The target was the human protein C11orf68: EDGFTAEHLAAEAMAADMDPWLVFDARTTPATELDAWLAKYPPSQVTRYGDPGSPNSEPVGWIAVYGQGYSPNSGDVQGLQAAWEALQTSGRPITPGTLRQLAITHHVLSGKWLMHLAPGFKLDHAWAGIARAVVEGQLQVAKVSPRAKEGGRQVICVYTDDFTDRLGVLEADSAIRAAGIKCLLTYKPDVYTYLGIYRANRWHLCPTLYESRFQLGGSARGSRVLDRANNVELT

The starting design was an 80-residue minibinder: SETIEVTVTEETSPEEVAEEIVKALEEGAEKVRLTAYGREAIERALEAIIIVAKRLGYRITVTIEREDGKYIITISLEKE

Computed backbone of the complex, before any changes:
Amino acid sequence: EDGFTAEHLAAEAMAADMDPWLVFDARTTPATELDAWLAKYPPSQVTRYGDPGSPNSEPVGWIAVYGQGYSPNSGDVQGLQAAWEALQTSGRPITPGTLRQLAITHHVLSGKWLMHLAPGFKLDHAWAGIARAVVEGQLQVAKVSPRAKEGGRQVICVYTDDFTDRLGVLEADSAIRAAGIKCLLTYKPDVYTYLGIYRANRWHLCPTLYESRFQLGGSARGSRVLDRANNVELT
Amino acid sequence: SETIEVTVTEETSPEEVAEEIVKALEEGAEKVRLTAYGREAIERALEAIIIVAKRLGYRITVTIEREDGKYIITISLEKE
């Protein structure tokens, strides 16, 4: 369909990961400084490459907030990738259970709730609510993309440490809703990202495990979460 | 209308709970209510629900509530 486009997108994603990040790290920065930092670096104004009039003069790959309890652990990503290559040549079936077991074996268990918002007040407000939830300990770590040149939608990623911990994933959804977020959320394990498995893939795997929809007044949780692979809806 | 109660513990087999739930629903139960204490029991209950959904072959809706330090999971059948 567009192999050149896919390679271009992959290269841009790698570049963002490698460029400097703007980070508020609650492990080393007092919580009282958060509001000033949010005001200085609203994601709708921080530009990817440091455009004139931006708060940043240098490229920014991501804007992130690390919680007090955040402990980075990507797991054995290289071992995961090697095992994935071996599996593909083995002739064995590749199923969602296969990916789950690879993730467990190599301790690549993180995942993230994703939301996509246009630049502007709604995005900046949502990010501020998420950032406060991270600093207050209801969430562990989040990042938001900077503004792209053409003003496309930006993404907020809210991480959980174990996608196989269904309750933990649901608790993160609840914390996001408690921060006032009403948009659609989707959940993707990092194992799919590290292996380059996107929505259009030859194994027909679905990298999105859950969808969360805001639900006013109908649920103690404040949302309706669909496990699409298993066709179970949680409220 | 009949509600079947199932207690899930850290030692409970999700497969066995799922069989109990499917049997109850086939016998006409309108609701199944699982009670689980603690994170591991809750995970086992959720795993059992996934097995039930696969056996039934249609979407099921689960309400998750917390009461006095325990979780109550209610399975409701949806027609269409």

The site combined the target strand around V232–T235 with a neighbouring loop and helix carrying D165, R166 and L167. Binder strand 3 paired with that strand through backbone hydrogen bonds, while binder helix 2 lay against target R166 and L167. All structures were computed, and changes in binding are a model's predictions rather than measurements.

Step 1 made I60L, T61V, V62N and I64T in strand 3, where I60, V62 and I64 paired with the target strand and T61 grazed it. The variant scored below the starting design, which remained the baseline. The binder shifted, and the regular pairing gave way to hydrogen bonds from N62 and T64 to target E233. Polar side chains probably suited the hydrophobic surface at target L234 poorly, although no substitution was tested alone.

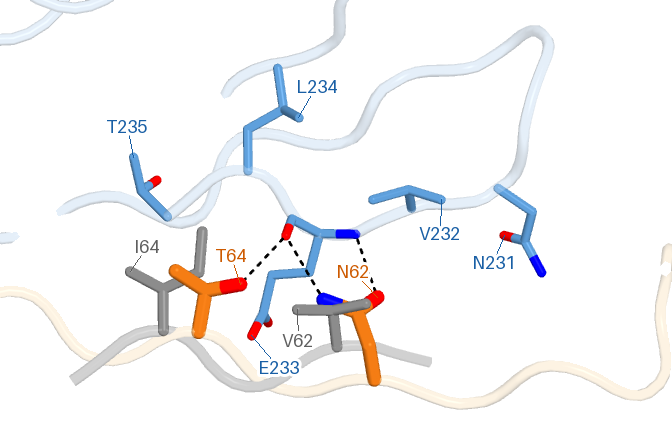
I64T and V62N beside target N231–T235, with the old binder overlaid on the new pose (old side chains gray, new ones orange, target residues blue). The close-ups each come from a single predicted structure, whose polar contacts are dashed; the text follows the consensus of the predictions, so the two can differ.

Step 2 combined L46M, I50L, R66K, Y71T and I73Y. L46 and I50 had touched target R166, I50 also N230, and Y71 had rested on target L167; R66 and I73 had no lasting contact. Scoring slightly above the start, this became the baseline. M46 retained target R166 and L50 retained N230, while the other three held no partner, so the contacts did not explain the gain.

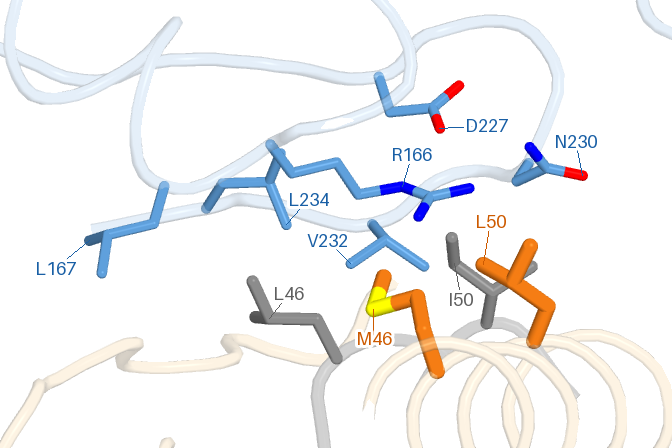
I50L and L46M near target R166, N230, V232 and L234.

Step 3 applied M46L, L50I and Y73I, replacing the residues against target R166 and N230 along with an unengaged tyrosine. This was expected to hurt greatly, and the binder could no longer be placed reliably. The variant amounted to the starting design with R66K and Y71T, suggesting that this pair needed support from the other substitutions.

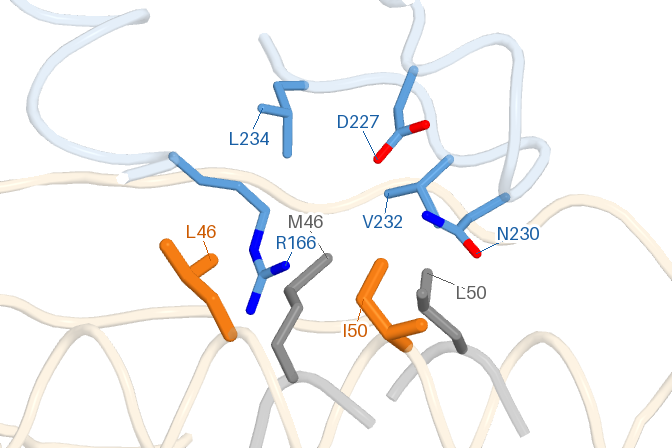
L50I and M46L with target R166, N230, V232 and L234.

Step 4 introduced R39Y, E43D, Y58S and V62N. In this baseline R39 and E43 lacked stable partners, Y58 brushed target N231, and V62 paired with the target strand and touched its V232. The result scored far below the baseline, with no dependable binding geometry. As in step 1, asparagine may have been a poor strand residue at 62, but its share could not be separated.

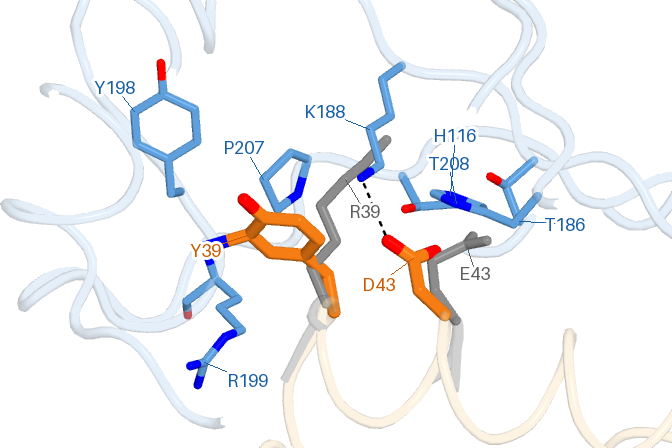
R39Y and E43D with target H116, Y198, R199 and nearby residues, the old binder overlaid on the new pose.

Step 5 joined M46L and L50I, at the contacts with target R166 and N230, to I64L, whose isoleucine lay on target L234. The set was expected to hurt substantially. L46 moved to target L167 and I50 touched R166 and N230, while L64 kept its backbone bond to target T235 but traded L234 for R221. Poorer hydrophobic fit was a plausible cause.

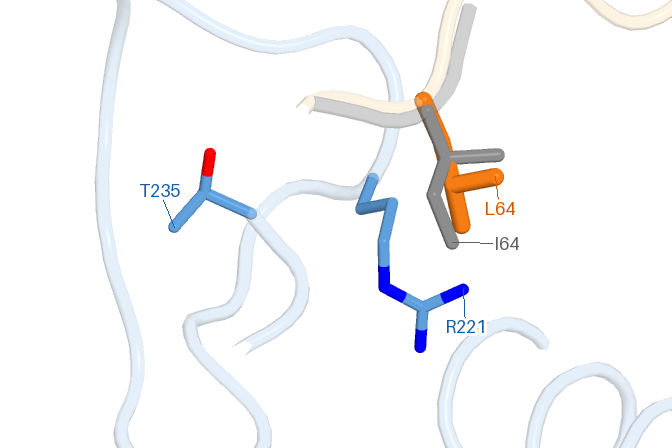
I64L beside target R221 and T235, with the old binder overlaid on the new pose.

Step 6 made M46W, L50I, K66R, T71Y and Y73I. Of the outgoing residues, only M46 and L50 had steady partners, target R166 and N230. The variant scored above the baseline and replaced it. W46 spanned target R166, V232 and L234, and I50 touched N230. R66 formed a salt bridge with target D165, and Y71 hydrogen-bonded to the same region. Because this design differed from the start only by L46W, its advantage over the start belonged to the tryptophan, whose broad ring probably bridged the target's helix and strand.

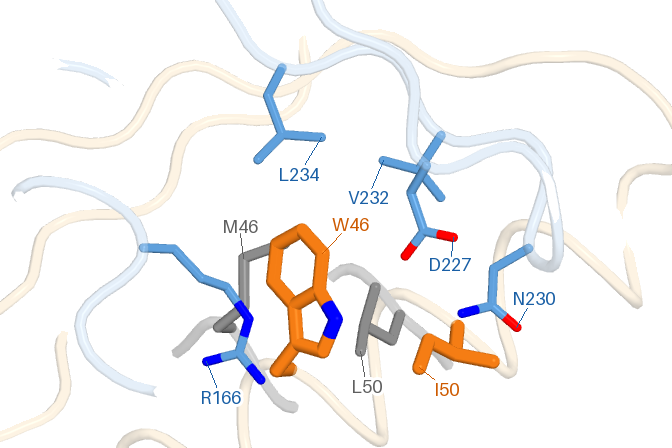
M46W and L50I near target R166, N230, V232 and L234.

Step 7 tested R66K alone, at the arginine that engaged target D165 and L167. It was expected to hurt. Lysine held neither contact and the binder shifted, suggesting that arginine's reach and forked hydrogen-bonding group mattered beyond its charge.

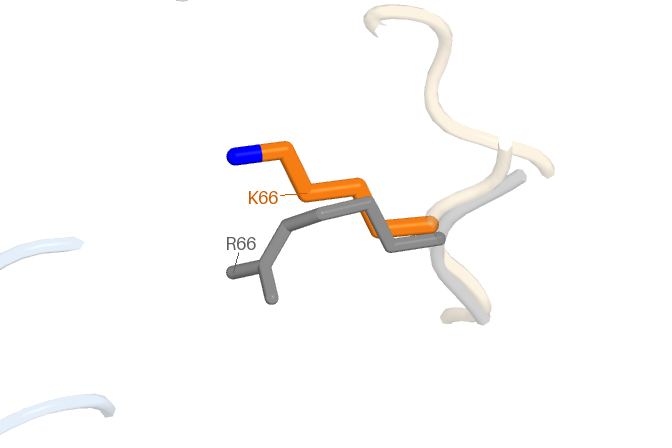
R66K with the old binder overlaid on the new pose and no target residue close enough to draw.

In step 8, I50F enlarged the side chain resting on target N230. The design scored below the baseline. F50 additionally reached target R166 and V232, but binder R39 lost target I104, D162 and T164. The ring may have nudged helix 2 out of its seat.

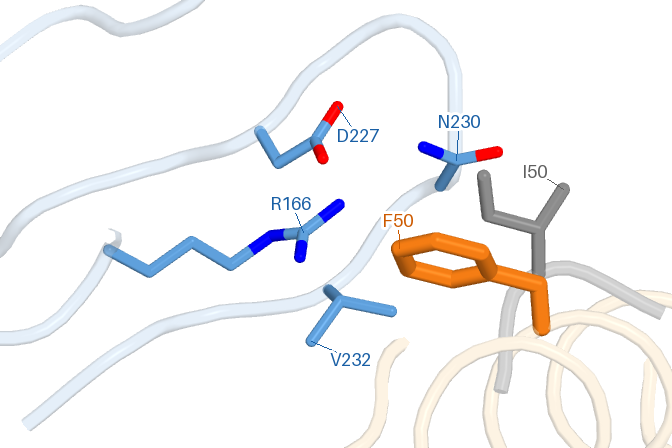
I50F among target R166, D227, N230 and V232.

Step 9 paired G38S, at a loop glycine with no target partner, with R66K at the bridge to target D165. Together they were expected to hurt. S38 gained no contact, and K66 only skimmed target L167. The missing salt bridge was a likely contributor.

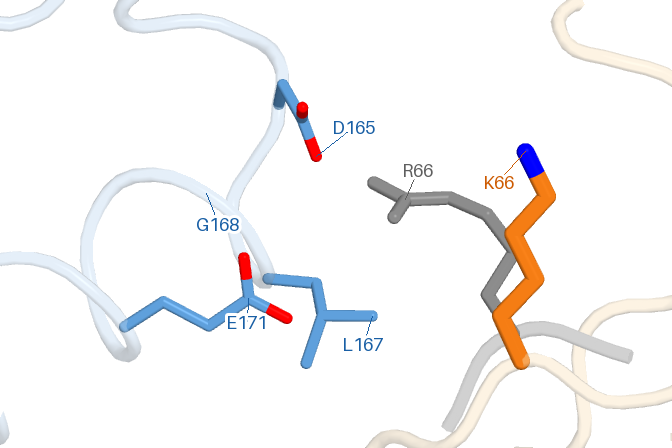
R66K near target D165, L167, G168 and E171.

Step 10 made V52A, at a helix 2 valine without lasting target contact. It scored below the baseline. Alanine was equally unengaged, yet binder R39 lost target I104 and binder I49 lost V232, hinting at an indirect effect on helix packing.

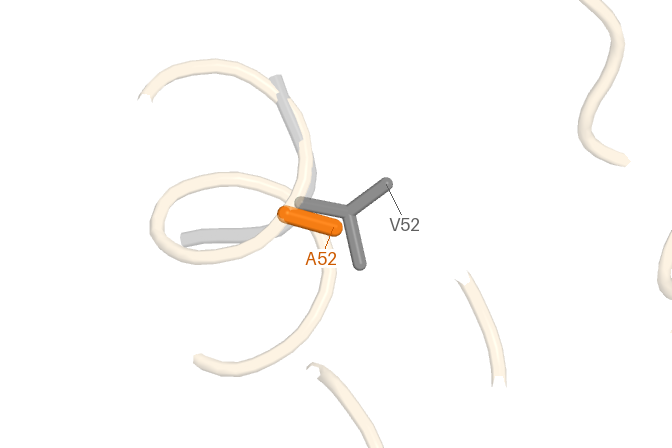
V52A, with no target residue close enough to draw.

Step 11 introduced Y71T and I73Y in strand 4. Y71 had hydrogen-bonded to target D165 and the backbone of R166 and L167, whereas I73 had no partner. The pair was expected to help and was carried forward. T71 gave up those contacts, but Y73 hydrogen-bonded to target R166, and binder I64 gained packing against R166 and L234 and a backbone bond to T235. Relocating the tyrosine may have let strand 3 settle more closely.

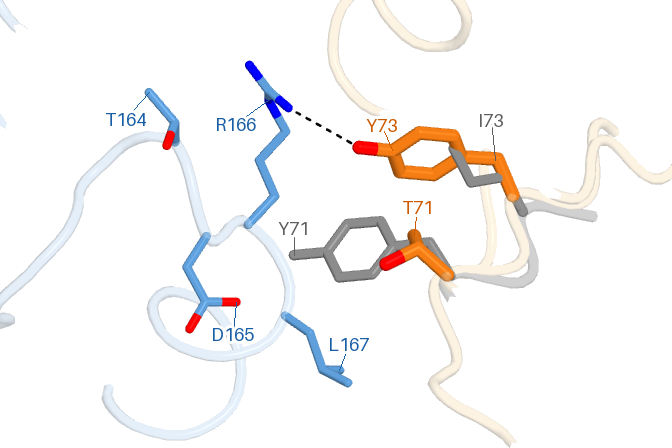
Y71T and I73Y beside target T164–L167.

Step 12 combined V52A, R66K and T71L; only R66 had engaged the target, at D165 and L167. The variant scored about level with the baseline and was not adopted. K66 lost the salt bridge, and neither A52 nor L71 found a partner. Leucine may have offset two previously unfavourable substitutions, though the contacts did not show how.

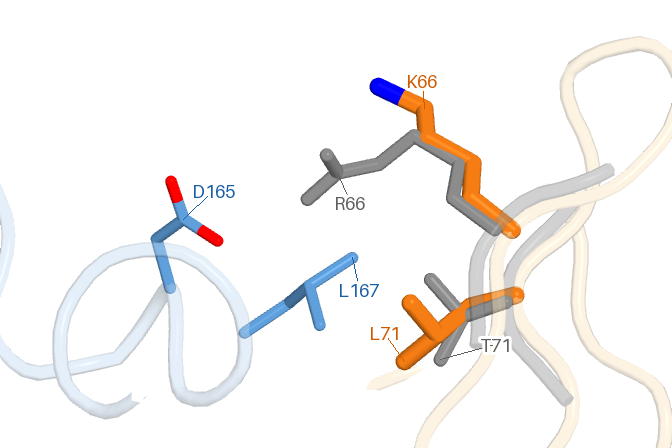
R66K and T71L near target D165 and L167.

Step 13 made E43D alongside the same V52A and R66K. E43 had formed salt bridges with target R100 and R166 and lain against I104 and T164. This combination scored below the baseline. D43 kept only target R100, plausibly because aspartate was too short to span both arginines, but K66 also lost its bridge, leaving the cause unresolved.

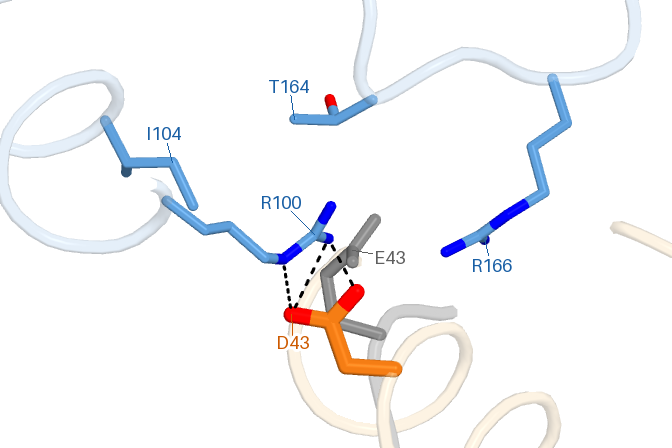
E43D among target R100, I104, T164 and R166.

Step 14 made I51W, V52A and R66K, altering two unengaged helix residues and the partner of target D165. It was expected to hurt slightly. W51 and A52 made no steady contact and K66 merely brushed target L167, so the lost bridge may again have contributed.

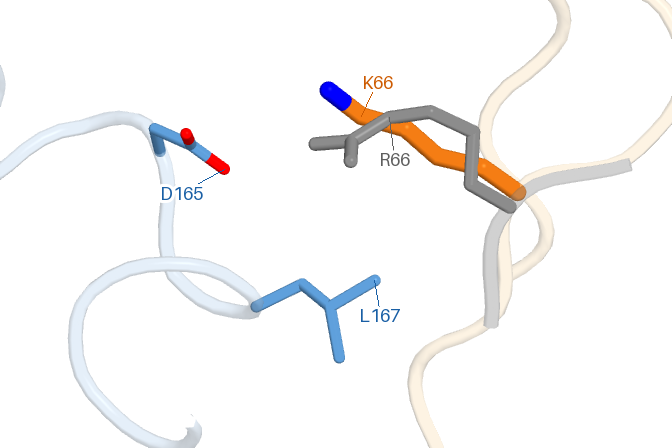
R66K beside target D165 and L167.

The best design came from step 11, carried L46W, Y71T and I73Y, and scored far above the start, with a confidently predicted interface: SETIEVTVTEETSPEEVAEEIVKALEEGAEKVRLTAYGREAIERAWEAIIIVAKRLGYRITVTIEREDGKTIYTISLEKE

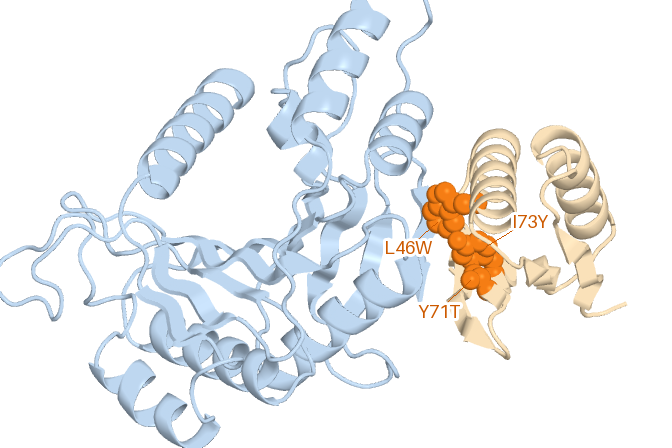
The final complex, with the target pale blue, the binder pale orange and side chains that differ from the start as orange spheres.

Overall, the predictions favoured a binder strand with β-branched hydrophobic residues at 60, 62 and 64, paired with target E233 and T235 and covering V232 and L234. They favoured tryptophan at 46 between target R166 and L234, a moderate aliphatic side chain at 50, and tyrosine at 73 together with threonine at 71. Long charged side chains completed the modelled interface: R39 at target D162, E43 at target R100 and R166, and R66 at target D165. The predictions disfavoured phenylalanine at 50 and, in most backgrounds, lysine at 66 and alanine at 52. Polar replacements at 62 and 64 and aspartate at 43 also appeared unfavourable, although these were tested only in combinations.